The target is sorbitol dehydrogenase from Dehalococcoides.

Target sequence: MKAVLLEKPGELRLAEVVTPYCPKGGVLLKVLCGAICGTDVKMFRRGHRDLEYPRILGHEIAAEVVCSGHPDFEAGCRVQVYPGIACGVCPLCLQGRENLCRKVKIIGFNYDGGLAEYMALPPESLPVGLNIIPEHVSDEEASLAEPLASCIHAQSVCRVGDGDRVLVLGAGPLGLLQAMLARHNGAEQVLVAEVLPERVNGAELASPDGVIDLGKTSLKQGVFDQTGGAGVDVILIASSGVEVGELPFILSPGGRINFFSGLPKDRSELIIDANAVHYQELVINGSYGSTAADNAEALRLIGKGIIPVKRLISRITGISDIEAAFLGVERLDGLKTVIKFHK

Starting minibinder sequence: MSEEEVAREILEIARKYARKVARGEASPRELYRFKRYLNVFVRHFGEEKVEELIRVLKKIPGKSRGNYFVFNDAVEVEFEKVEGGYRLDVKVFE

Co-folded model of the target and the binder:
């Protein structure tokens, strides 16, 4: 079969590999489409903490069951894939934090992913590692359930809710998903800040209450102008290169900052005014990946039309264009790129 | 943690979630977490432990018939006895 293989850091190619067989008690999936994440590009260039080589990439997957050893999944049904394969019994799994399980296998990281014609899932993923796609939901929309699930997870961790003023830093695909989701979670006000002109203009896809063009104003001035001097309750960092030192000063008392993305090792040290955090009782947290329940919820929100993820799909292309697609994502060309594995 | 300790902890978690579902207090994500905990338990533990889980669920308010349960029309749970243990079917409704 054809697969997107990462041999070593920087050695990504479209390869011919052995087609997997259906695991006993597991499933063999025909991949319908896979969306490309900025993390896939980072793995290609620099690796990742959880990446093991060689690896077939792809963790944002919609597929069709070809062969199943599980009664919940018949051949021909369409499924969205949750990329985590956790042990289920460690303290973290028991707390509902299986995304942090120390034995977790992550599809497209340390388990072969779905940027291929086929993928296999072990019985350990089943049944909650697959969500049946509603008939009216396209394959492309379903592949965006996983990135939406990561936003659901982040907003659960930092407690986005009714009455919050929410600032999203970055108007890329994940930033716009965060903005749409914050509205659904009851945010009173949703602001999106971005520096790239095309992405500033594109931020309206998420219907924010305001857009802060960082090419024309400072973040602090833009936030205070839009909030009448009150500041924001939550900052969701969905972009790299953010000046973190100023963020405490634009938060209201009890405000929260969420680190949604990993930073390069040489830029992972951040300076924050401890007195600002102390005197305003601020919370600084991170979120990593998603849970099975987050993926089921994401597909539910897509299926009900609550989160219109289709608006974020800027390119649909074939596996033969995979190298160009990765370069486009690296250059921040458009929003979400989806790879189709069939006509 | 010992196998017995893990089993007891998941049984308590399952009891708490089942009560929350039965009261209509579970969010959609909590319904899917309940489904997950039940599936993890049946996968990891043998027939005797799964029968203990069934006994726990029988004490939760809801509709039941044998090893079939309906909690607040939100979750259906069925344990089918098969050779070597149990098969679990859990359906979540919105």
């Amino acid at each position: 079969m054809k697969a997107v293989l990462l041999e070593k850091p920087g050695e990504l190619r479209l390869a011919e590999v052995v087609t997997p067989y259906c695991p006993k008690g597991g499933v063999l999936l025909k991949v319908l489409c896979g969306a490309i994440c900025g993390t896939d590009v980072k793995m290609f260039r620099r690796g990742h903490r959880d990446l093991e080589y060689p690896r077939i990439l792809g963790h944002e997957i919609a597929a069709e069951v070809v062969c199943s050893g599980h009664p919940d999944f018949e051949a021909g049904c369409r499924v969205q894939v949750y990329p985590g394969i956790a042990c289920g019994v460690c303290p973290l799994c028991l707390q509902g934090r299986e995304n942090l399980c120390r034995k977790v296998k992550i599809i497209g990281f340390n388990y072969d992913g779905g940027l291929a014609e086929y993928m296999a899932l072990p019985p350990e993923s089943l049944p909650v590692g697959l969500n049946i796609i509603p008939e009216h939901v396209s394959d492309e929309e379903a592949s965006l359930a996983e990135p939406l699930a990561s936003c659901i997870h982040a907003q659960s961790v930092c407690r986005v809710g009714d009455g919050d003023r929410v600032l999203v830093l970055g108007a890329g695909p994940l930033g716009l998903l965060q903005a749409m989701l914050a509205r659904h979670n009851g945010a009173e006000q949703v602001l999106v800040a971005e520096v790239l002109p095309e992405r500033v203009n594109g931020a309206e896809l998420a219907s924010p209450d305001g857009v802060i063009d960082l090419g024309k104003t400072s973040l602090k001035q833009g936030v205070f102008d839009q909030t009448g001097g009150a500041g924001v309750d939550v900052i969701l960092i969905a972009s790299s290169g953010v000046e973190v030192g100023e963020l405490p000063f634009i938060l209201s008392p009890g405000g929260r900052i969420n680190f949604f993305s990993g930073l390069p090792k040489d830029r992972s040290e951040l300076i924050i005014d401890a007195n600002a955090v102390h005197y305003q009782e601020l919370v600084i947290n991170g979120s990593y990946g998603s849970t099975a329940a987050d993926n089921a919820e994401a597909l539910r929100l897509i299926g009900k039309g609550i989160i219109p993820v289709k608006r974020l799909i800027s390119r649909i292309t074939g596996i033969s264009d995979i190298e160009a697609a990765f370069l486009g994502v690296e250059r921040l060309d458009g929003l979400k790129t989806v790879i189709k594995f069939h006509k | 943690m010992s196998e017995e300790e893990v089993a007891r902890e998941i049984l308590e978690i399952a009891r708490k979630y089942a009560r929350k579902v039965a009261r209509g207090e579970a969010s959609p994500r909590e319904l899917y977490r309940f489904k997950r905990y039940l599936n993890v338990f049946v996968r990891h533990f043998g027939e005797e432990k799964v029968e203990e889980l069934i006994r726990v669920l029988k004490k939760i308010p809801g509709k039941s018939r044998g090893n079939y349960f309906v909690f607040n029309d939100a979750v259906e749970v069925e344990f089918e006895k098969v050779e070597g243990g149990y098969r679990l079917d859990v359906k979540v409704f919105e």

Every structure and binding outcome here is a computed prediction rather than a measurement.

## Mutant 1: E94N

The starting design, our first baseline, has no reliable modelled pose, so its last residue, Glu94, has no assigned contacts. Is E94N enhancing, neutral or detrimental for affinity?

Prediction: Strongly enhancing, and this mutant becomes the baseline. Asn94 rests against target Arg300. That contact alone does not explain why a neutral amide does better than an acid beside arginine.

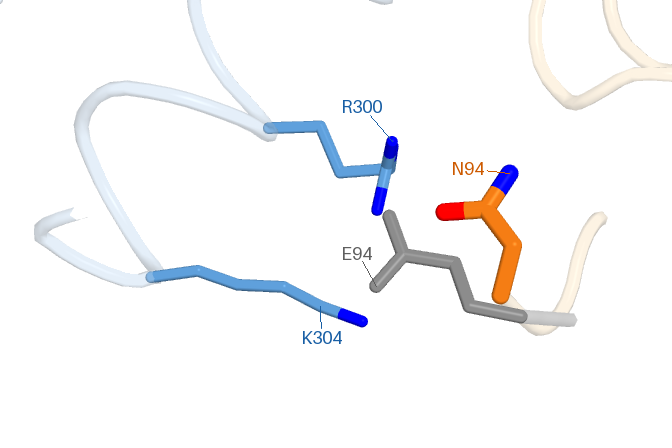
E94N, with the old side chain gray, the new one orange, and target Arg300 and Lys304 blue. Each close-up shows one of several predicted models, with close polar atoms joined by dashes; the text follows the consensus of the predictions, so the two can differ.

## Mutant 2: R33Y and R87E

Binder Arg33, in helix 2, grazes target Ala293, while Arg87, in strand 4, grazes target Pro71. Would R33Y with R87E compromise the binder's hold?

Prediction: Yes, probably severely. No reliable pose remains. Removing two positive charges and adding a negative one may matter, but neither change can be singled out.

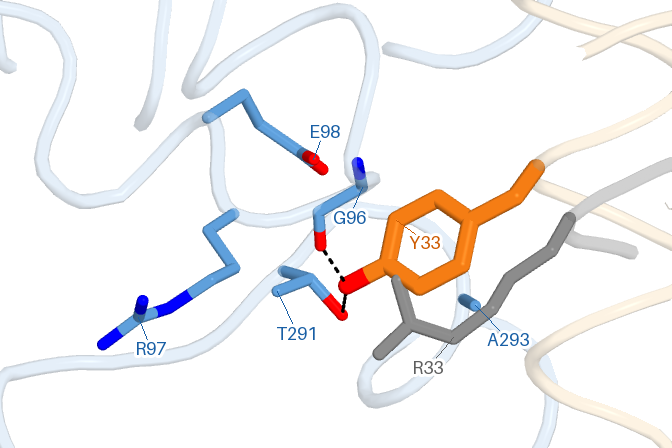
R33Y with target Gly96, Glu98 and Ala293.

## Mutant 3: R36Y

In helix 2, binder Arg36 forms a salt bridge with target Glu98, touches Val128 and hydrogen-bonds to the Cys93 backbone. How does R36Y compare with the baseline in affinity?

Prediction: It matches closely, and Arg36 stays. Tyr36 lies against target Glu98, Val128 and Ala292. Binder Tyr32 reaches target Glu297, while binder Arg29 loses some packing. Aromatic contact may offset the lost polar bonds.

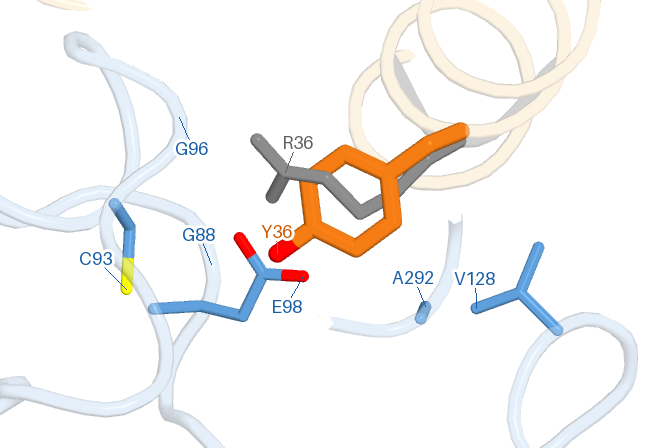
R36Y with target Cys93, Glu98, Val128 and Ala292.

## Mutant 4: V6A and R87V

Binder Val6, in helix 1, sits against target Val89, and binder Arg87 brushes target Pro71. Do V6A and R87V together disrupt association?

Prediction: Yes, greatly. The binder has no dependable placement. Alanine may be too short to keep the hydrophobic contact, though R87V could also contribute.

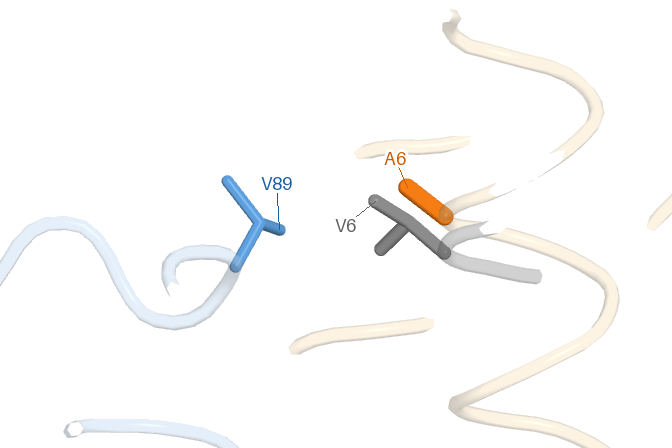
V6A with target Val89.

## Mutant 5: K35R

Binder Lys35, in helix 2, leans on target Val128. Does K35R bring stronger binding than the baseline?

Prediction: No, binding is expected to weaken sharply. No convincing pose emerges. Since the charge is preserved, the broader guanidinium group may fit this spot poorly.

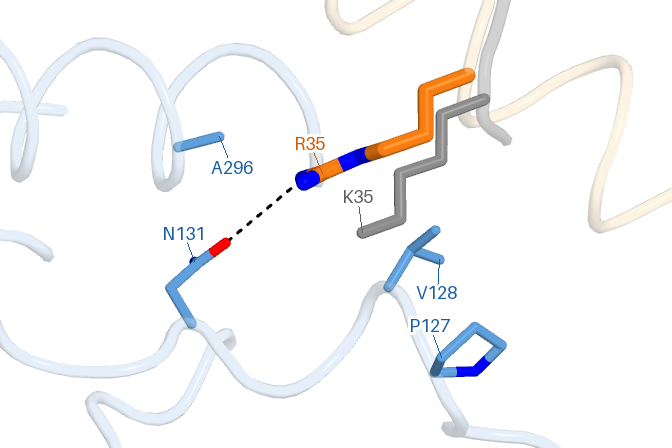
K35R with target Pro127, Val128, Asn131 and Ala296.

## Mutant 6: I10L

Binder Ile10, in helix 1, contacts target Leu94. Does the I10L mutant lose affinity?

Prediction: No, it gains predicted affinity and becomes the baseline. Leu10 meets the same target leucine, and its different branching may let the two hydrophobic side chains nest better.

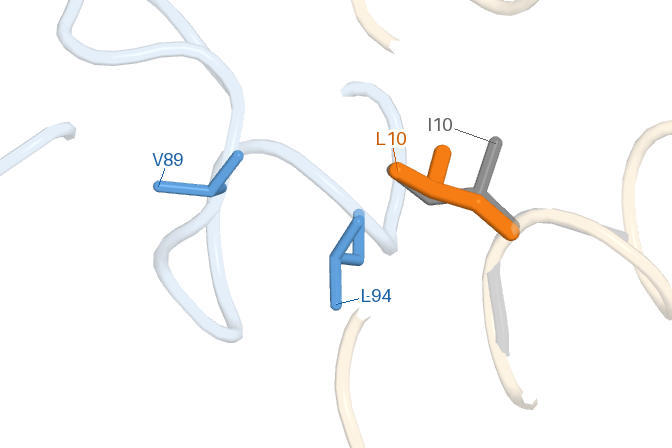
I10L with target Val89 and Leu94.

## Mutant 7: V6R

Binder Val6 makes a hydrophobic contact with target Val89. Is V6R enhancing, neutral or detrimental for affinity?

Prediction: Highly detrimental. The model cannot place the binder reliably. A long, charged side chain probably suits this nonpolar contact much less than valine does.

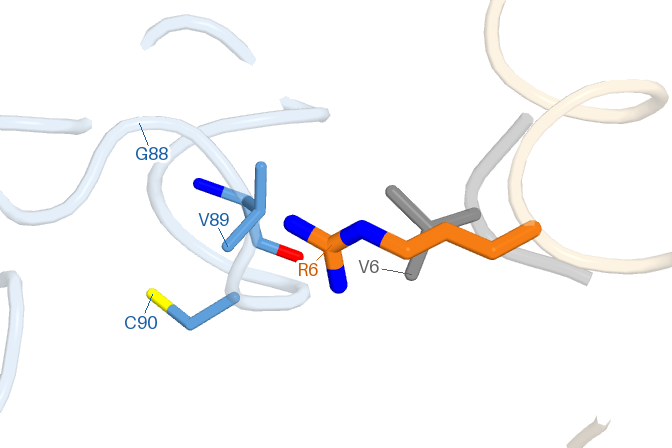
V6R laid onto the earlier design's pose, with target Gly88, Val89 and Cys90.

## Mutant 8: R36Y

With Leu10 now in the binder, Arg36 still engages target Cys93, Glu98 and Val128. Would R36Y compromise the hold here?

Prediction: Unlikely; the hold probably stays the same, and the baseline is kept. Tyr36 again meets target Glu98, Val128 and Ala292. Binder Arg33 and Tyr37 gain hydrogen bonds to the target backbone at Gly96 and Cys93, respectively, perhaps balancing the lost salt bridge and reduced packing by binder Arg29 and Lys35.

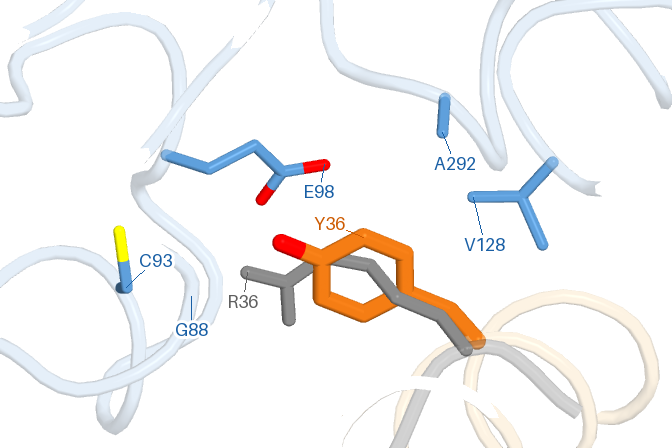
R36Y with target Cys93, Glu98, Val128 and Ala292.

## Mutant 9: P28E and R36Y

Binder Pro28, in helix 2, rests on target Arg300, and binder Arg36 pairs with target Glu98. How does P28E with R36Y compare with the baseline in affinity?

Prediction: It falls far short. Tyr36 packs as before. Glu28 forms a salt bridge with target Arg300 but lies near target Glu297. Because R36Y alone is neutral, P28E is the likelier cause, perhaps through charge repulsion or the loss of proline's rigidity.

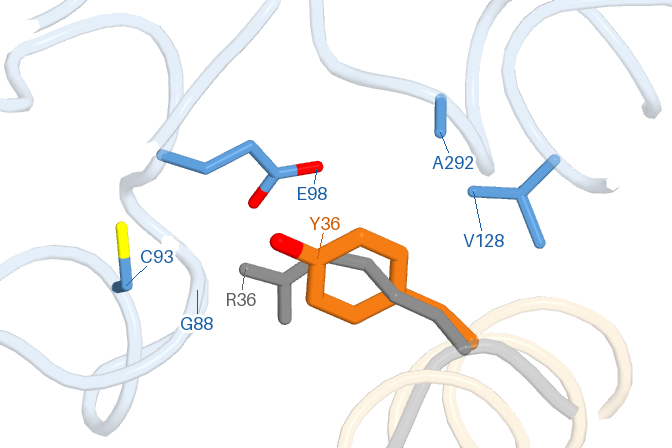
R36Y with target Gly88, Cys93, Glu98, Val128 and Ala292.

## Mutant 10: R29K and K35L

Binder Arg29, in helix 2, touches target Ile152, Ala293 and Glu297, hydrogen-bonds to Ser156 and forms a salt bridge with Asp294. Binder Lys35 contacts target Val128. Do R29K and K35L disrupt association?

Prediction: Yes, severely. No trustworthy pose is found. Lysine may be unable to reproduce arginine's network at position 29, but the effect of K35L cannot be separated out.

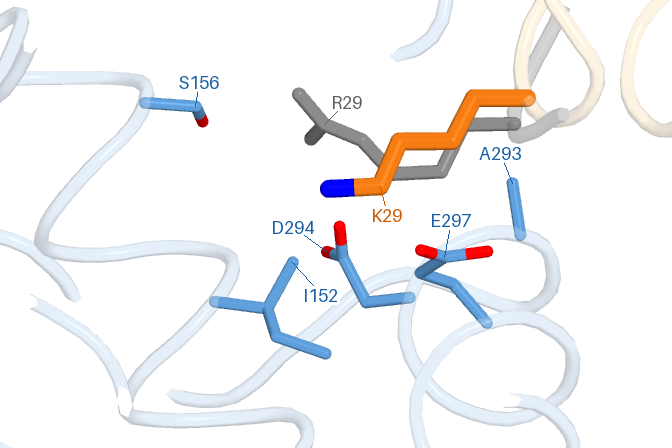
R29K laid onto the earlier design's pose, with target Ile152, Ser156, Asp294 and Glu297.

## Mutant 11: R87K

In this baseline, binder Arg87 lies against target Pro71. Does R87K strengthen binding?

Prediction: No; modelled binding matches the baseline, which stays. Lys87 makes no lasting target contact, suggesting that touching Pro71 adds little.

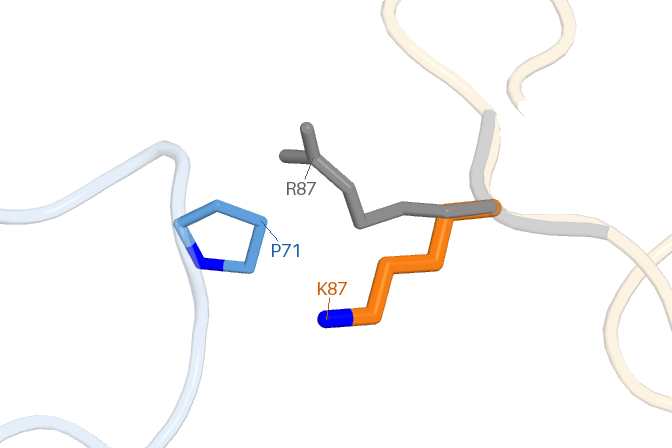
R87K with target Pro71.

## Mutant 12: V40H

Binder Val40, in helix 2, sits against target Gly88. Does the V40H mutant lose affinity?

Prediction: Yes, a great deal. The binder's placement becomes uncertain. Packing against glycine means approaching the target backbone, where a histidine ring may lack room.

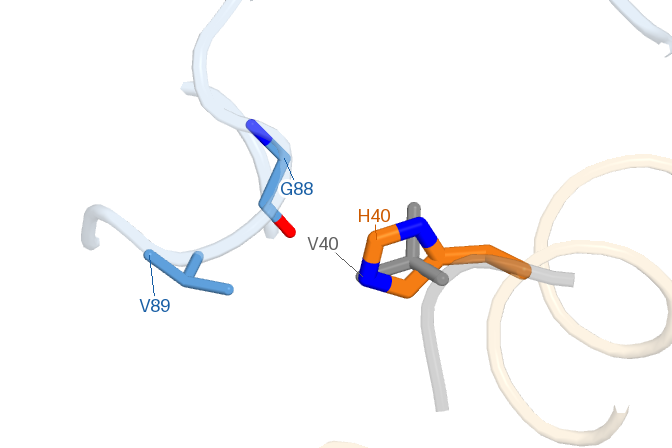
V40H with target Gly88 and Val89.

## Mutant 13: E9R and D89R

Binder Glu9, in helix 1, touches target Leu94, while binder Asp89, in strand 4, sits near the similarly charged target Asp72. Is E9R with D89R enhancing, neutral or detrimental for affinity?

Prediction: Enhancing, and both changes enter the baseline. Arg9 keeps the contact with target Leu94, Arg89 just reaches target Asp72, and binder Met1 now meets target Pro91. Relief of charge repulsion is a plausible reason, although neither change is tested alone.

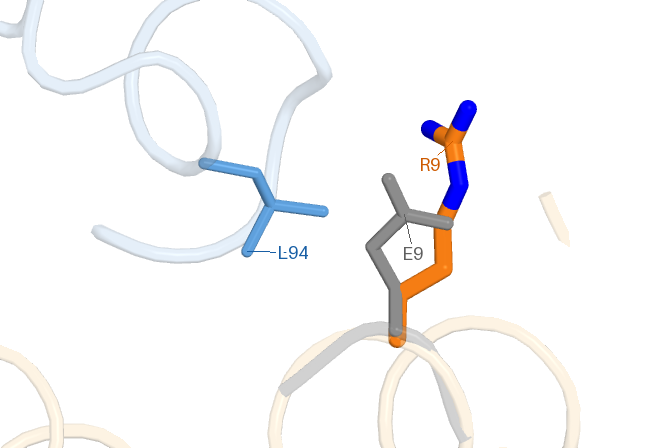
E9R with target Leu94.

## Mutant 14: Y37E and N39G

In helix 2, binder Tyr37 lies on target Leu94 and hydrogen-bonds to the backbone there and at Gly96. Binder Asn39 contacts target Pro127. Would Y37E with N39G compromise the hold?

Prediction: Yes, probably by a wide margin. Glu37 has no stable target contact, and Gly39 only skims target Pro127. Lost aromatic packing and a more flexible helix could both contribute, outweighing new hydrogen bonds from binder Arg33 and Arg89 to the target backbone.

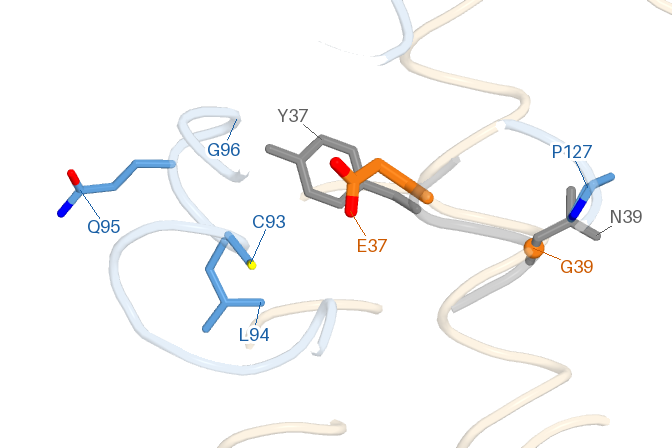
Y37E and N39G with target Leu94, Gly96 and Pro127.

## Mutant 15: K35Q

Binder Lys35 still rests on target Val128. How does K35Q compare with the baseline in affinity?

Prediction: It falls short. Gln35 also touches target Val128, so contacts do not explain the drop. Taken with K35R, this suggests that lysine's charge and slender shape both matter.

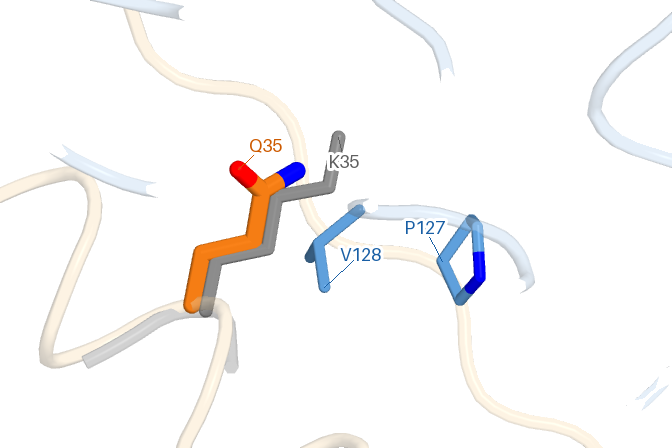
K35Q with target Pro127 and Val128.

## Mutant 16: V40T

Binder Val40 contacts the target loop at Gly88. Does V40T disrupt association?

Prediction: No, association is essentially unaffected, and Val40 stays. Thr40 preserves the contact. Threonine resembles valine in shape and histidine does not, so size probably matters more here than polarity.

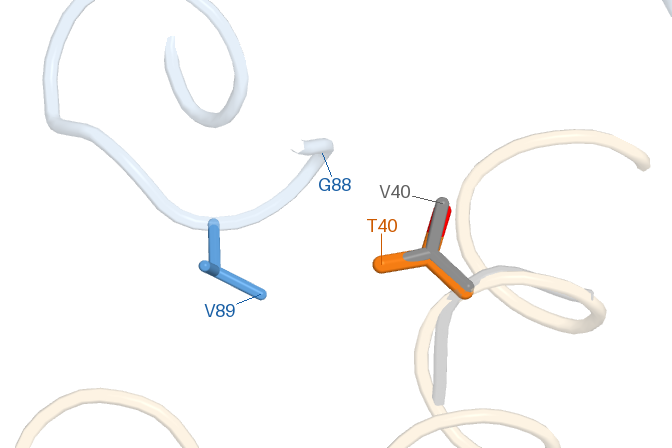
V40T with target Gly88 and Val89.

## Mutant 17: R33L

Binder Arg33 has only a glancing contact with target Ala293. Does R33L bring stronger binding?

Prediction: No, computed binding weakens greatly. Leu33 still grazes target Ala293, but binder Arg29 loses contacts with target Ile152, Ser156 and Glu297 while gaining a hydrogen bond to Thr291. Binder Lys35 gains a salt bridge with target Asp72. Arg33 may therefore help indirectly, by keeping helix 2 well seated.

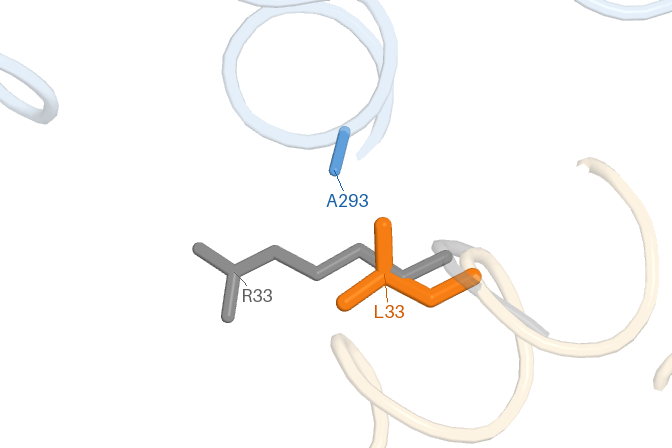
R33L with target Ala293.

## What this target wants

The best design is mutant 13, carrying E9R, I10L, D89R and E94N. It has a confidently modelled interface and is predicted to bind far better than the start.

Final sequence: MSEEEVARRLLEIARKYARKVARGEASPRELYRFKRYLNVFVRHFGEEKVEELIRVLKKIPGKSRGNYFVFNDAVEVEFEKVEGGYRLRVKVFN

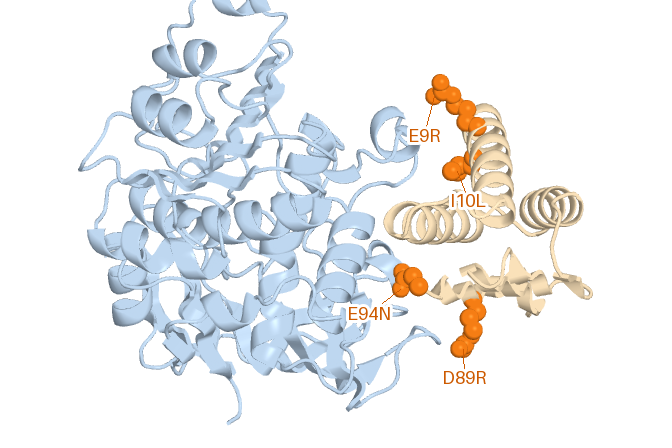
The final complex, with the target pale blue, the binder pale orange and side chains that differ from the start as orange spheres.

Binder helix 2 carries most of the modelled interface. The predictions favor keeping Pro28 against target Arg300, Arg29 at target Ser156 and Asp294, Lys35 on target Val128, and Tyr37 at target Leu94 and Gly96, although the evidence for positions 28, 29 and 37 comes from paired changes. Arg33 is worth keeping despite its light contact. Position 36 accepts arginine or tyrosine, and position 40 a compact valine or threonine.

On binder helix 1, the predictions favor hydrophobic Val6 and Leu10 against target Val89 and Leu94. They also favor Asn94 at the binder's end and the pair Arg9 and Arg89, while position 87 tolerates lysine. They argue against arginine at binder position 6, leucine at 33, arginine or glutamine at 35 and histidine at 40, and, less directly, against acidic side chains near target Asp72 or Glu297.